Engineer: The starting design is a 65-residue minibinder, posed against a type II toxin-antitoxin system RelE/ParE family toxin from Longimicrobium sp.; the target sequence may be one domain of it.
Target sequence: MSKPQLLHFVLLRSFDASAEGLLDDDDLATLQGILNADPRAGRVITGTGGLRKLRVAASGRGKRGGGRVVYLYVEVRSRVFLMAVFPKSEVPDLTPAEYRKLTKLVERLKMEE
Starting design: MEIDWSEEARRLARKYGVKLRLKSFRSRSGEEIYMASFYEKGKRYIGFADNPKDMFLAIASVLEQ

Computed backbone of the complex, before any changes:
Amino acid sequence: MSKPQLLHFVLLRSFDASAEGLLDDDDLATLQGILNADPRAGRVITGTGGLRKLRVAASGRGKRGGGRVVYLYVEVRSRVFLMAVFPKSEVPDLTPAEYRKLTKLVERLKMEE
Amino acid sequence: MEIDWSEEARRLARKYGVKLRLKSFRSRSGEEIYMASFYEKGKRYIGFADNPKDMFLAIASVLEQ
Repeated sequence: MSKPQLLHFVLLRSFDASAEGLLDDDDLATLQGILNADPRAGRVITGTGGLRKLRVAASGRGKRGGGRVVYLYVEVRSRVFLMAVFPKSEVPDLTPAEYRKLTKLVERLKMEE
Repeated sequence: MEIDWSEEARRLARKYGVKLRLKSFRSRSGEEIYMASFYEKGKRYIGFADNPKDMFLAIASVLEQ
């Protein structure tokens, strides 16, 4: 049996902006390992065209100690699009407007793939 | 035979006209992690591996699609 196919991680500008000061490269490598083992580890967000969210913990580096990553897994291309991350806090979720923006982006990403 | 997988990755990046960024770091669990990345059309493509060959294979797979 050949090696398992590696997932291709694509970081959108929205992810890079939200991850600044929250996740470092070690946290990203850990996230990659989790998703390579199971790209469906995150819970599907209904009505978004396949967005998933997954809790991640930053190992003693961040002020908040992790957050929730929003991503899209496109199986046919072995790609994970990292869309956004929010800190572990009482802020519960993205707003409906934020979800609408990401949903439109999901459709564009799927057509480009 | 000793292959310089970083140089192979750079060669492949030149072939496809992308500026490749390579680095390595030691993870909090003590493992050496290799990273390759490049930008294309406003997106950052990133791959991590625990050895240079797998880093090369990951980025090559993206570039050759």
How does the binder sit, and what do we know about its binding?

Analyst: Every statement about binding here rests on computed scores of the interface, not on laboratory data, and the structures are modelled too. In the model, the binder's third strand runs beside a target strand: Arg44 and Ile46 pair through their backbones with target Leu11 and Phe9. Arg44 also forms a salt bridge with target Asp16, and Lys43 forms one with target Glu112. At one end, binder Lys23, Phe25 and Arg28 meet an acidic patch, target Asp24 to Asp27. Phe48 lies over target Leu28, Ala29 and Gln32, while Ser61, Val62 and Gln65, at the binder's C-terminal end, touch target His8.

Engineer: The first trial changes two neighbors on strand 3 together, R44M and Y45N. What happens?

Analyst: The pair is expected to reduce affinity greatly, so the starting design remains the current lead. Arg44 had its salt bridge with target Asp16 and lay against Leu11; Tyr45 rested on target Val10. The model gives neither replacement a dependable position. Methionine has no charge to offer Asp16, which probably hurts, but the two changes can't be separated here.

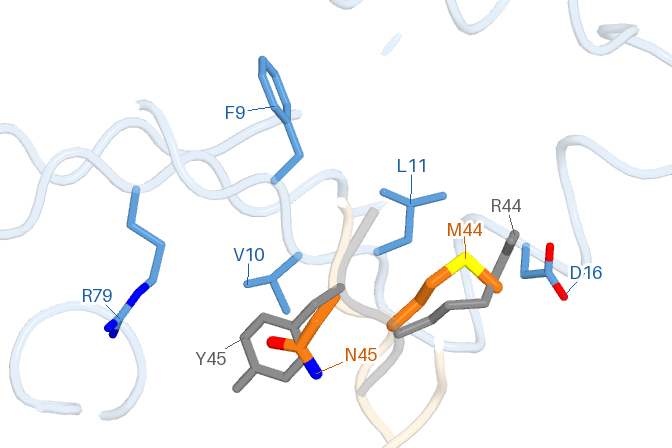
Close-up of R44M and Y45N with target residues Phe9, Val10, Leu11, Asp16 and Arg79; the old side chains are gray, the new ones orange and the target's residues blue. These views use one predicted model apiece and draw its polar contacts as dashes; a bond that most other predictions lack is treated as absent in the text.

Engineer: Next is a single change on strand 1, K23E. How does the acid do in place of the lysine?

Analyst: K23E is expected to reduce affinity, and the current lead stands. Lys23 makes a salt bridge with target Asp25. Glutamate puts a negative charge near that same aspartate, so repulsion in place of attraction is the likely reason.

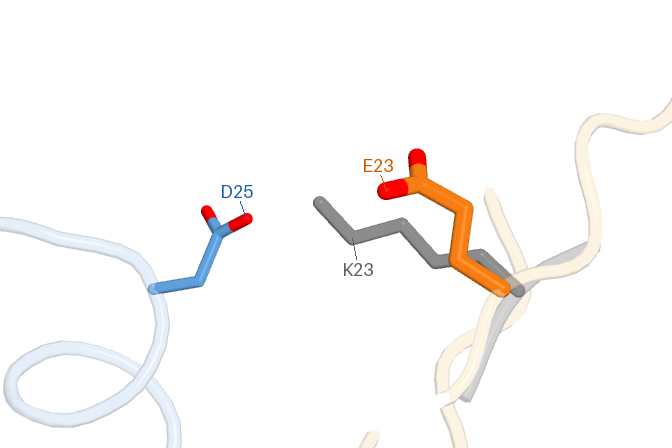
Close-up of K23E with target residue Asp25.

Engineer: The next trial combines M35G, on strand 2, with R44M. Does the new partner alter the picture?

Analyst: A large reduction in affinity is expected, and neither change is kept. Met35 only grazes target Asp25 in the current lead, whereas Arg44 has both the Asp16 salt bridge and contact with Leu11. Neither new residue is placed with confidence. Losing the arginine's charge is again a plausible cause, though the glycine may contribute.

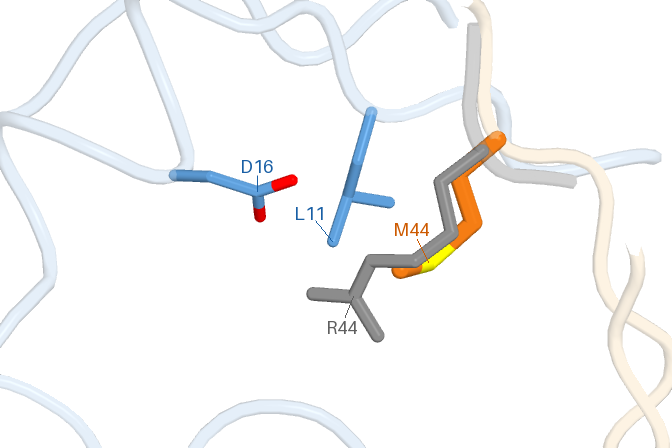
Close-up of R44M, laid onto the earlier design's pose, with target residues Leu11 and Asp16.

Engineer: S27Y puts a large aromatic ring on strand 1, near the acidic patch. What does it do?

Analyst: This single change is expected to reduce affinity greatly, leaving the current lead as it was. Ser27 has only a marginal contact with target Asp26, and the tyrosine has no reliable modelled position. The old contact is too small to explain such a loss; the likelier problem is the bulk of the new side chain.

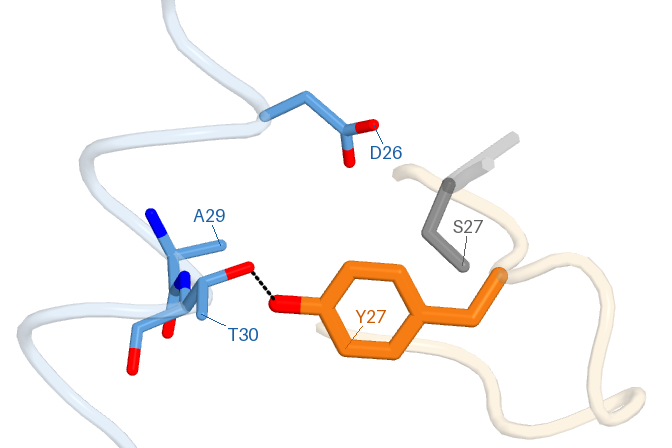
Close-up of S27Y with target residues Asp26, Ala29 and Thr30.

Engineer: Then K23H and G47E are tried together, one on strand 1 and the other on strand 3. What is the outcome?

Analyst: Together they are expected to reduce affinity, so both are dropped. Lys23 gives up its salt bridge with target Asp25 for a histidine, which is less reliably charged. Gly47, which lightly touches target Gln32, becomes a larger, acidic residue. Neither newcomer has a trustworthy pose, and the trial can't say which change costs more.

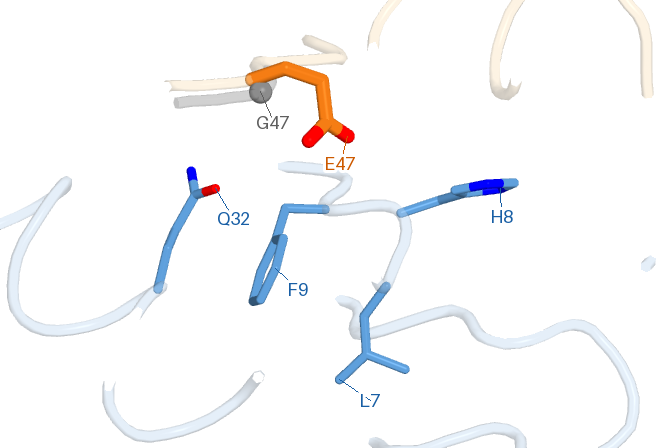
Close-up of G47E with target residues Leu7, His8, Phe9 and Gln32.

Engineer: R28S shortens a loop residue that faces several acids. How does it compare?

Analyst: R28S is expected to leave affinity about unchanged, and it isn't adopted. Arg28 bridges to target Asp24, Asp26 and Asp27 and also rests on Ser59. Serine loses those salt bridges, but the backbone hydrogen bond to Asp26 survives and the serine side chain adds another to the same residue. That polar replacement may offset part of the lost charge.

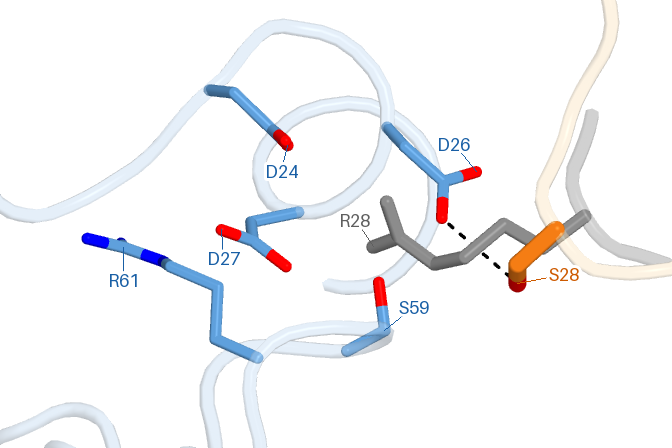
Close-up of R28S with target residues Asp24, Asp26, Asp27, Ser59 and Arg61.

Engineer: Another strand 3 pair follows, R44V with F48Y. What do the predictions say?

Analyst: The combination is expected to reduce affinity, and the current lead is unchanged. Arg44 loses its charge, and with it the means to bridge to target Asp16. Phe48 covers target Leu28, Ala29 and Gln32, but the model doesn't place its tyrosine replacement, or Val44, with confidence. The missing charge is a reasonable suspect; the effect of F48Y alone stays unknown.

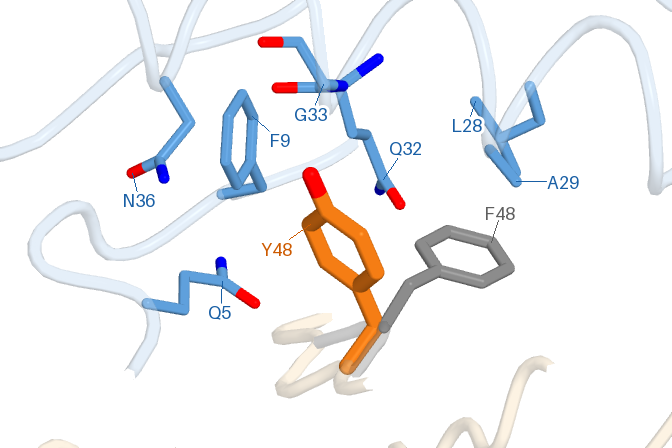
Close-up of F48Y with target residues Gln5, Phe9, Leu28, Ala29, Gln32, Gly33 and Asn36.

Engineer: F48S takes the aromatic ring away from that position altogether. Does the design tolerate it?

Analyst: F48S is expected to enhance affinity, and it becomes the current lead. Phe48's broad contact with target Leu28, Ala29 and Gln32 disappears. In its place, the Ser48 side chain hydrogen-bonds to Gln32, and the neighboring Ile46 now reaches Leu28. A small polar residue may simply suit the surroundings of Gln32 better than a large greasy ring.

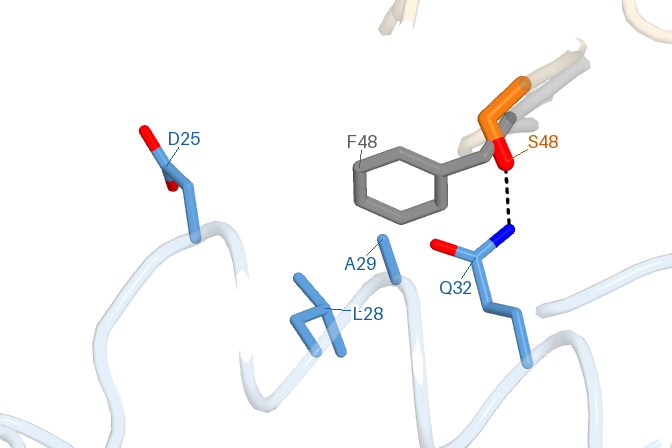
Close-up of F48S with target residues Asp25, Leu28, Ala29 and Gln32.

Engineer: On top of F48S come two conservative changes, I33V on strand 2 and K43R on strand 3. What do they do?

Analyst: The pair is expected to enhance affinity, so both join the current lead. The listed contacts hardly move: residue 33 still just reaches target Ala29, and residue 43 still rests on Val10 and Leu12 and bridges to Glu112. The contacts therefore don't explain the gain, nor does this trial divide it between the two.

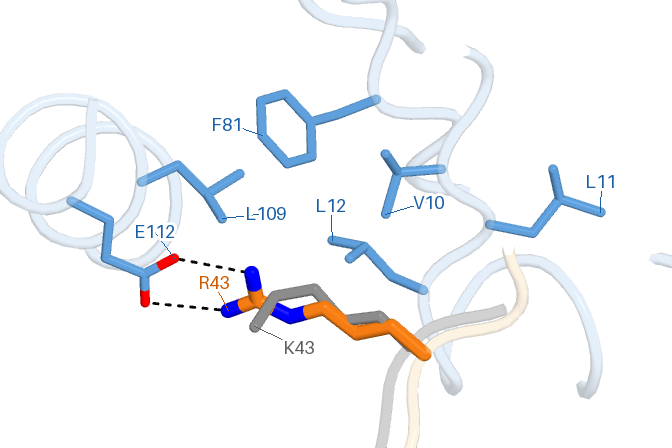
Close-up of K43R with target residues Val10, Leu11, Leu12, Phe81, Leu109 and Glu112.

Engineer: Y45W enlarges the aromatic residue next door. How does it fare?

Analyst: Y45W is expected to reduce affinity and is set aside. Tyr45 lies against target Val10; Trp45 keeps that contact and adds Arg79. More contact doesn't bring a better prediction here, and the contacts don't show why.

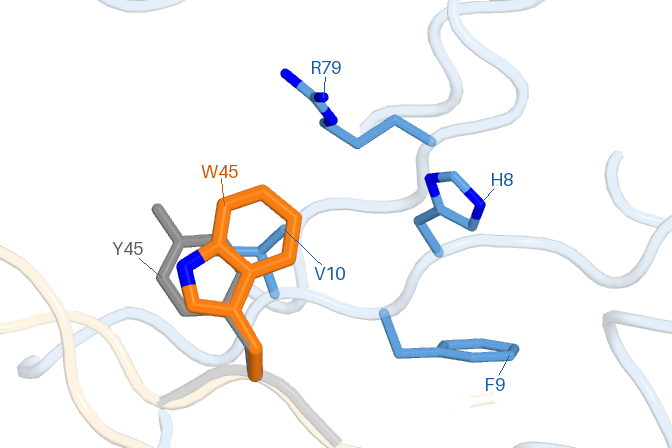
Close-up of Y45W with target residues His8, Phe9, Val10 and Arg79.

Engineer: Back in the loop, R28V swaps the arginine for a greasy, uncharged residue. What follows?

Analyst: R28V is expected to reduce affinity, so Arg28 stays in the current lead. Valine keeps the backbone hydrogen bond to target Asp26 and some contact with it, but all the salt bridges to Asp24, Asp26 and Asp27 go. Binder Phe25 and Val33 gain contact with target Ala29, evidently without making up the difference. A side chain with neither charge nor polarity is probably a poor match for this acidic patch.

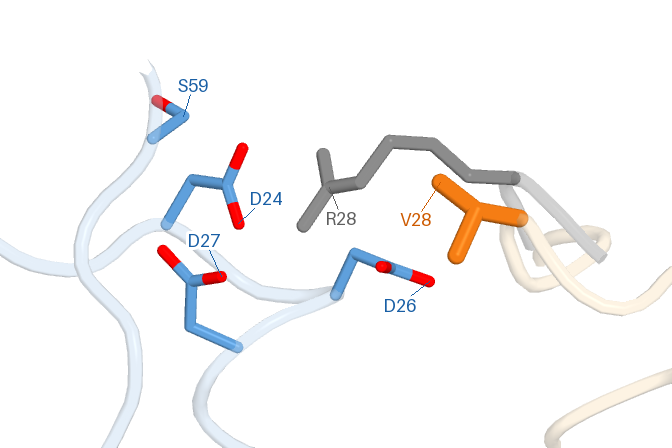
Close-up of R28V with target residues Asp24, Asp26, Asp27 and Ser59.

Engineer: A49Y changes a strand 3 residue that has no steady contact with the target. Does it matter?

Analyst: It does: A49Y is expected to reduce affinity, and it isn't carried forward. Tyr49 finds no steady target contact either, but its neighbors shift. Arg43 leaves target Leu12 for Phe81 and Glu113 and comes close to the like-charged Arg79, while Ile46 loses Phe9 and Gln32. The bulky ring may disturb the strand indirectly.

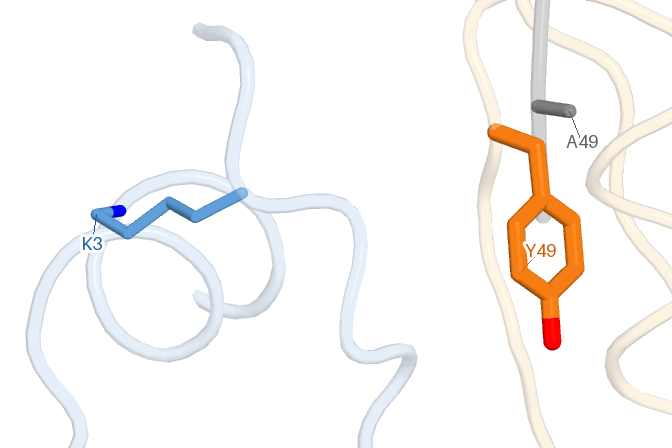
Close-up of A49Y with target residue Lys3.

Engineer: R43K restores lysine at position 43 while leaving Val33 in place. What does that isolate?

Analyst: Restoring the lysine is expected to reduce affinity, so Arg43 is retained. This credits arginine with a benefit of its own in the current lead. Both residues touch target Val10 and Leu12 and bridge to Glu112, so the listed contacts don't distinguish them. Arginine's larger charged group may make better use of the same site.

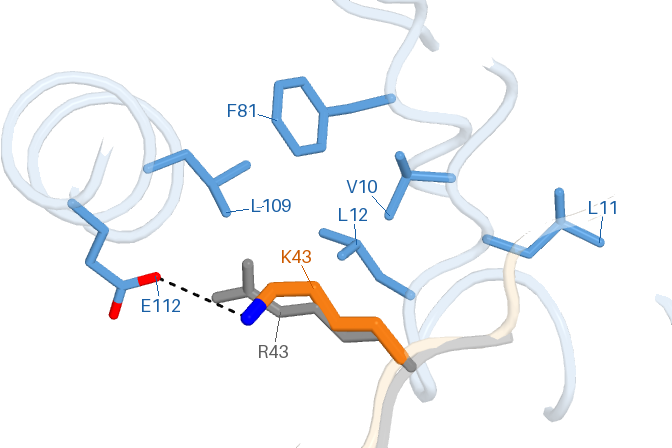
Close-up of R43K with target residues Val10, Leu11, Leu12, Phe81, Leu109 and Glu112.

Engineer: F25L and I46S are tried together, trimming one greasy residue on strand 1 and making another on strand 3 polar. What is the result?

Analyst: A large reduction in affinity is expected, and both changes are rejected. Leu25 still touches target Asp25 and swaps Asp26 for Ala29. Ser46 keeps the backbone pairing with Phe9 and gains a hydrogen bond to Gln32, but loses Ile46's contacts with Phe9, Leu11, Leu28 and Gln32. Arg28 also lets go of Asp26. Lost greasy contact at position 46 is a likely contributor, though the two changes remain entangled.

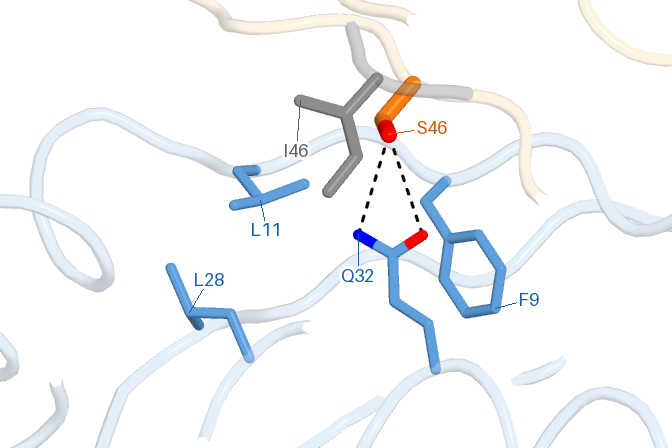
Close-up of I46S with target residues Phe9, Leu11, Leu28 and Gln32.

Engineer: I46V and V62L adjust two greasy residues, on strand 3 and helix 2. How do they do?

Analyst: Together they are expected to enhance affinity, and both enter the current lead. Val46 keeps its backbone pairing with target Phe9 and its contact with Leu11, and its backbone now also hydrogen-bonds to Gln32. Leu62 rests on His8 as Val62 did. Elsewhere, Val33 settles against Ala29 and Met35 against Leu28. Those added contacts may help, but the gain can't be assigned to either change.

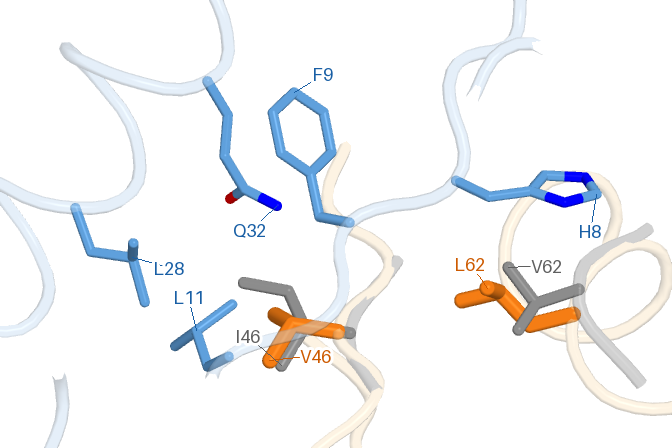
Close-up of I46V and V62L with target residues His8, Phe9, Leu11, Leu28 and Gln32.

Engineer: F25W is paired with F56L, the second lying on helix 2 away from the target. What happens?

Analyst: The pair is expected to reduce affinity, so the current lead keeps both phenylalanines. Trp25 holds on to target Asp25 and Asp26 and even adds a hydrogen bond to Asp26. However, Val33 loses Ala29 and Met35 loses Asp25. Residue 56 has no steady target contact before or after. Those lost neighboring contacts may matter, but this trial doesn't show which change is responsible.

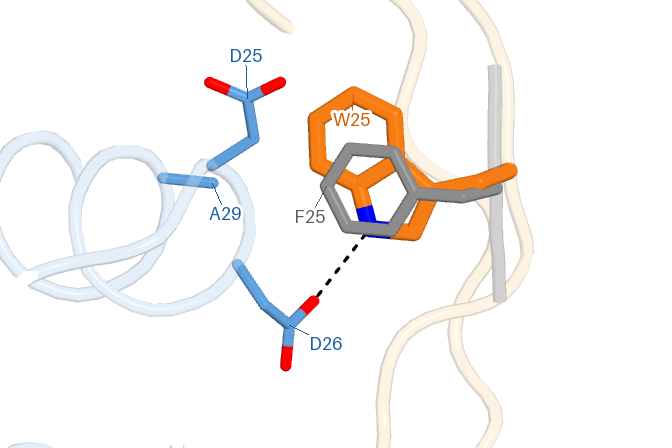
Close-up of F25W with target residues Asp25, Asp26 and Ala29.

Engineer: L62D places an acid on helix 2, close to target His8. What does the charge do?

Analyst: L62D is expected to reduce affinity greatly, and Leu62 stays. Aspartate gains a salt bridge with target Arg79 but gives up leucine's contact with His8. The new charge pair evidently doesn't compensate, perhaps because this spot favors a greasy side chain.

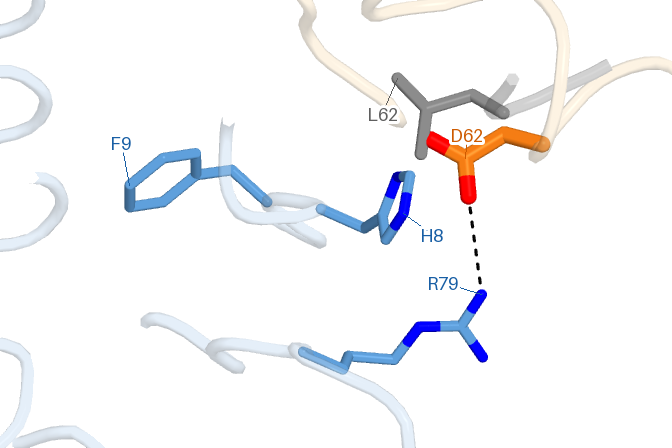
Close-up of L62D with target residues His8, Phe9 and Arg79.

Engineer: F56L is now tested alone, with Phe25 left in place. What does it show?

Analyst: F56L by itself is expected to reduce affinity, so Phe56 remains. Neither residue steadily touches the target, so the contacts don't explain the loss; weaker support within the binder is one possibility. It also means F56L could account for some or all of the loss seen alongside F25W, leaving the tryptophan's own effect open.

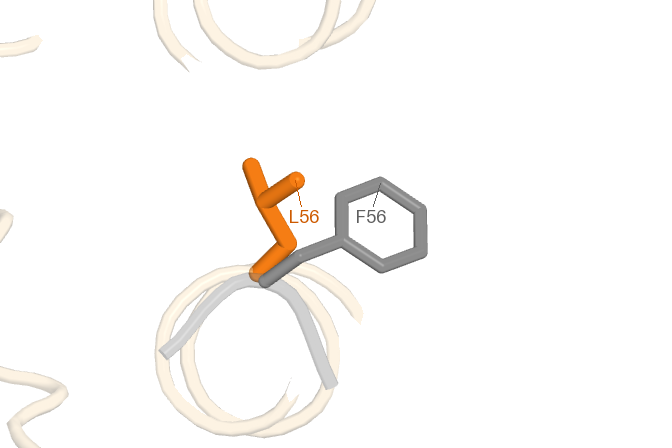
Close-up of F56L, with no target residue close enough to be drawn.

Engineer: Which design stands as the overall best, then?

Analyst: It is the lead carrying F48S, I33V, K43R, I46V and V62L, and it is expected to enhance affinity greatly over the starting design.
Final design: MEIDWSEEARRLARKYGVKLRLKSFRSRSGEEVYMASFYEKGRRYVGSADNPKDMFLAIASLLEQ

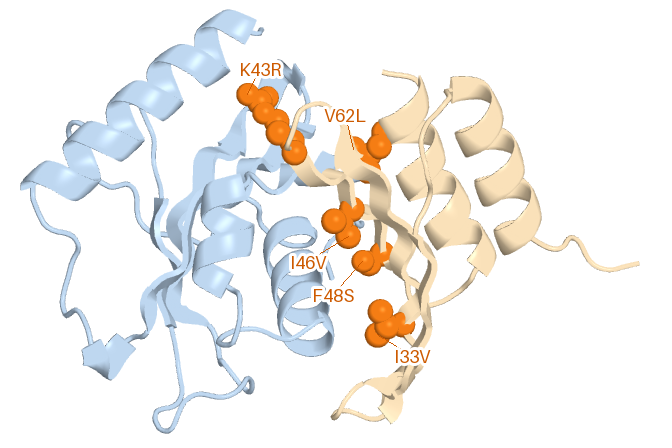
The whole final complex, with the target pale blue, the binder pale orange and the side chains that differ from the start as orange spheres.

Engineer: What does this target want from a binder?

Analyst: The predictions favor positive charge facing its acids. Lys23 suits target Asp25, and an acid there is disfavored. Arg43 is preferred over lysine beside Glu112. Arg44 pairs with Asp16, and every trial that removed it fared worse, though always with another change. At position 28, arginine or serine scores about alike in the starting design, while valine is disfavored in a later lead; charge or polarity seems to be what counts.

Along strand 3, the predictions favor tyrosine over tryptophan at 45, a compact greasy residue at 46 and a small polar one at 48, near Gln32. Valine at 46 arrived with V62L, and serine there failed alongside F25L, so that lesson is less certain. At 62, a greasy residue against His8 is favored and aspartate strongly disfavored. Phe25 is best kept for now, since its replacements were only tried in company.

Finally, avoid bulk at 27 and 49, and don't treat residues away from the target as free to change: Phe56 touches nothing on it, yet replacing it is predicted to cost affinity. Nor is a new contact a gain in itself, as Trp45 and Asp62 both show.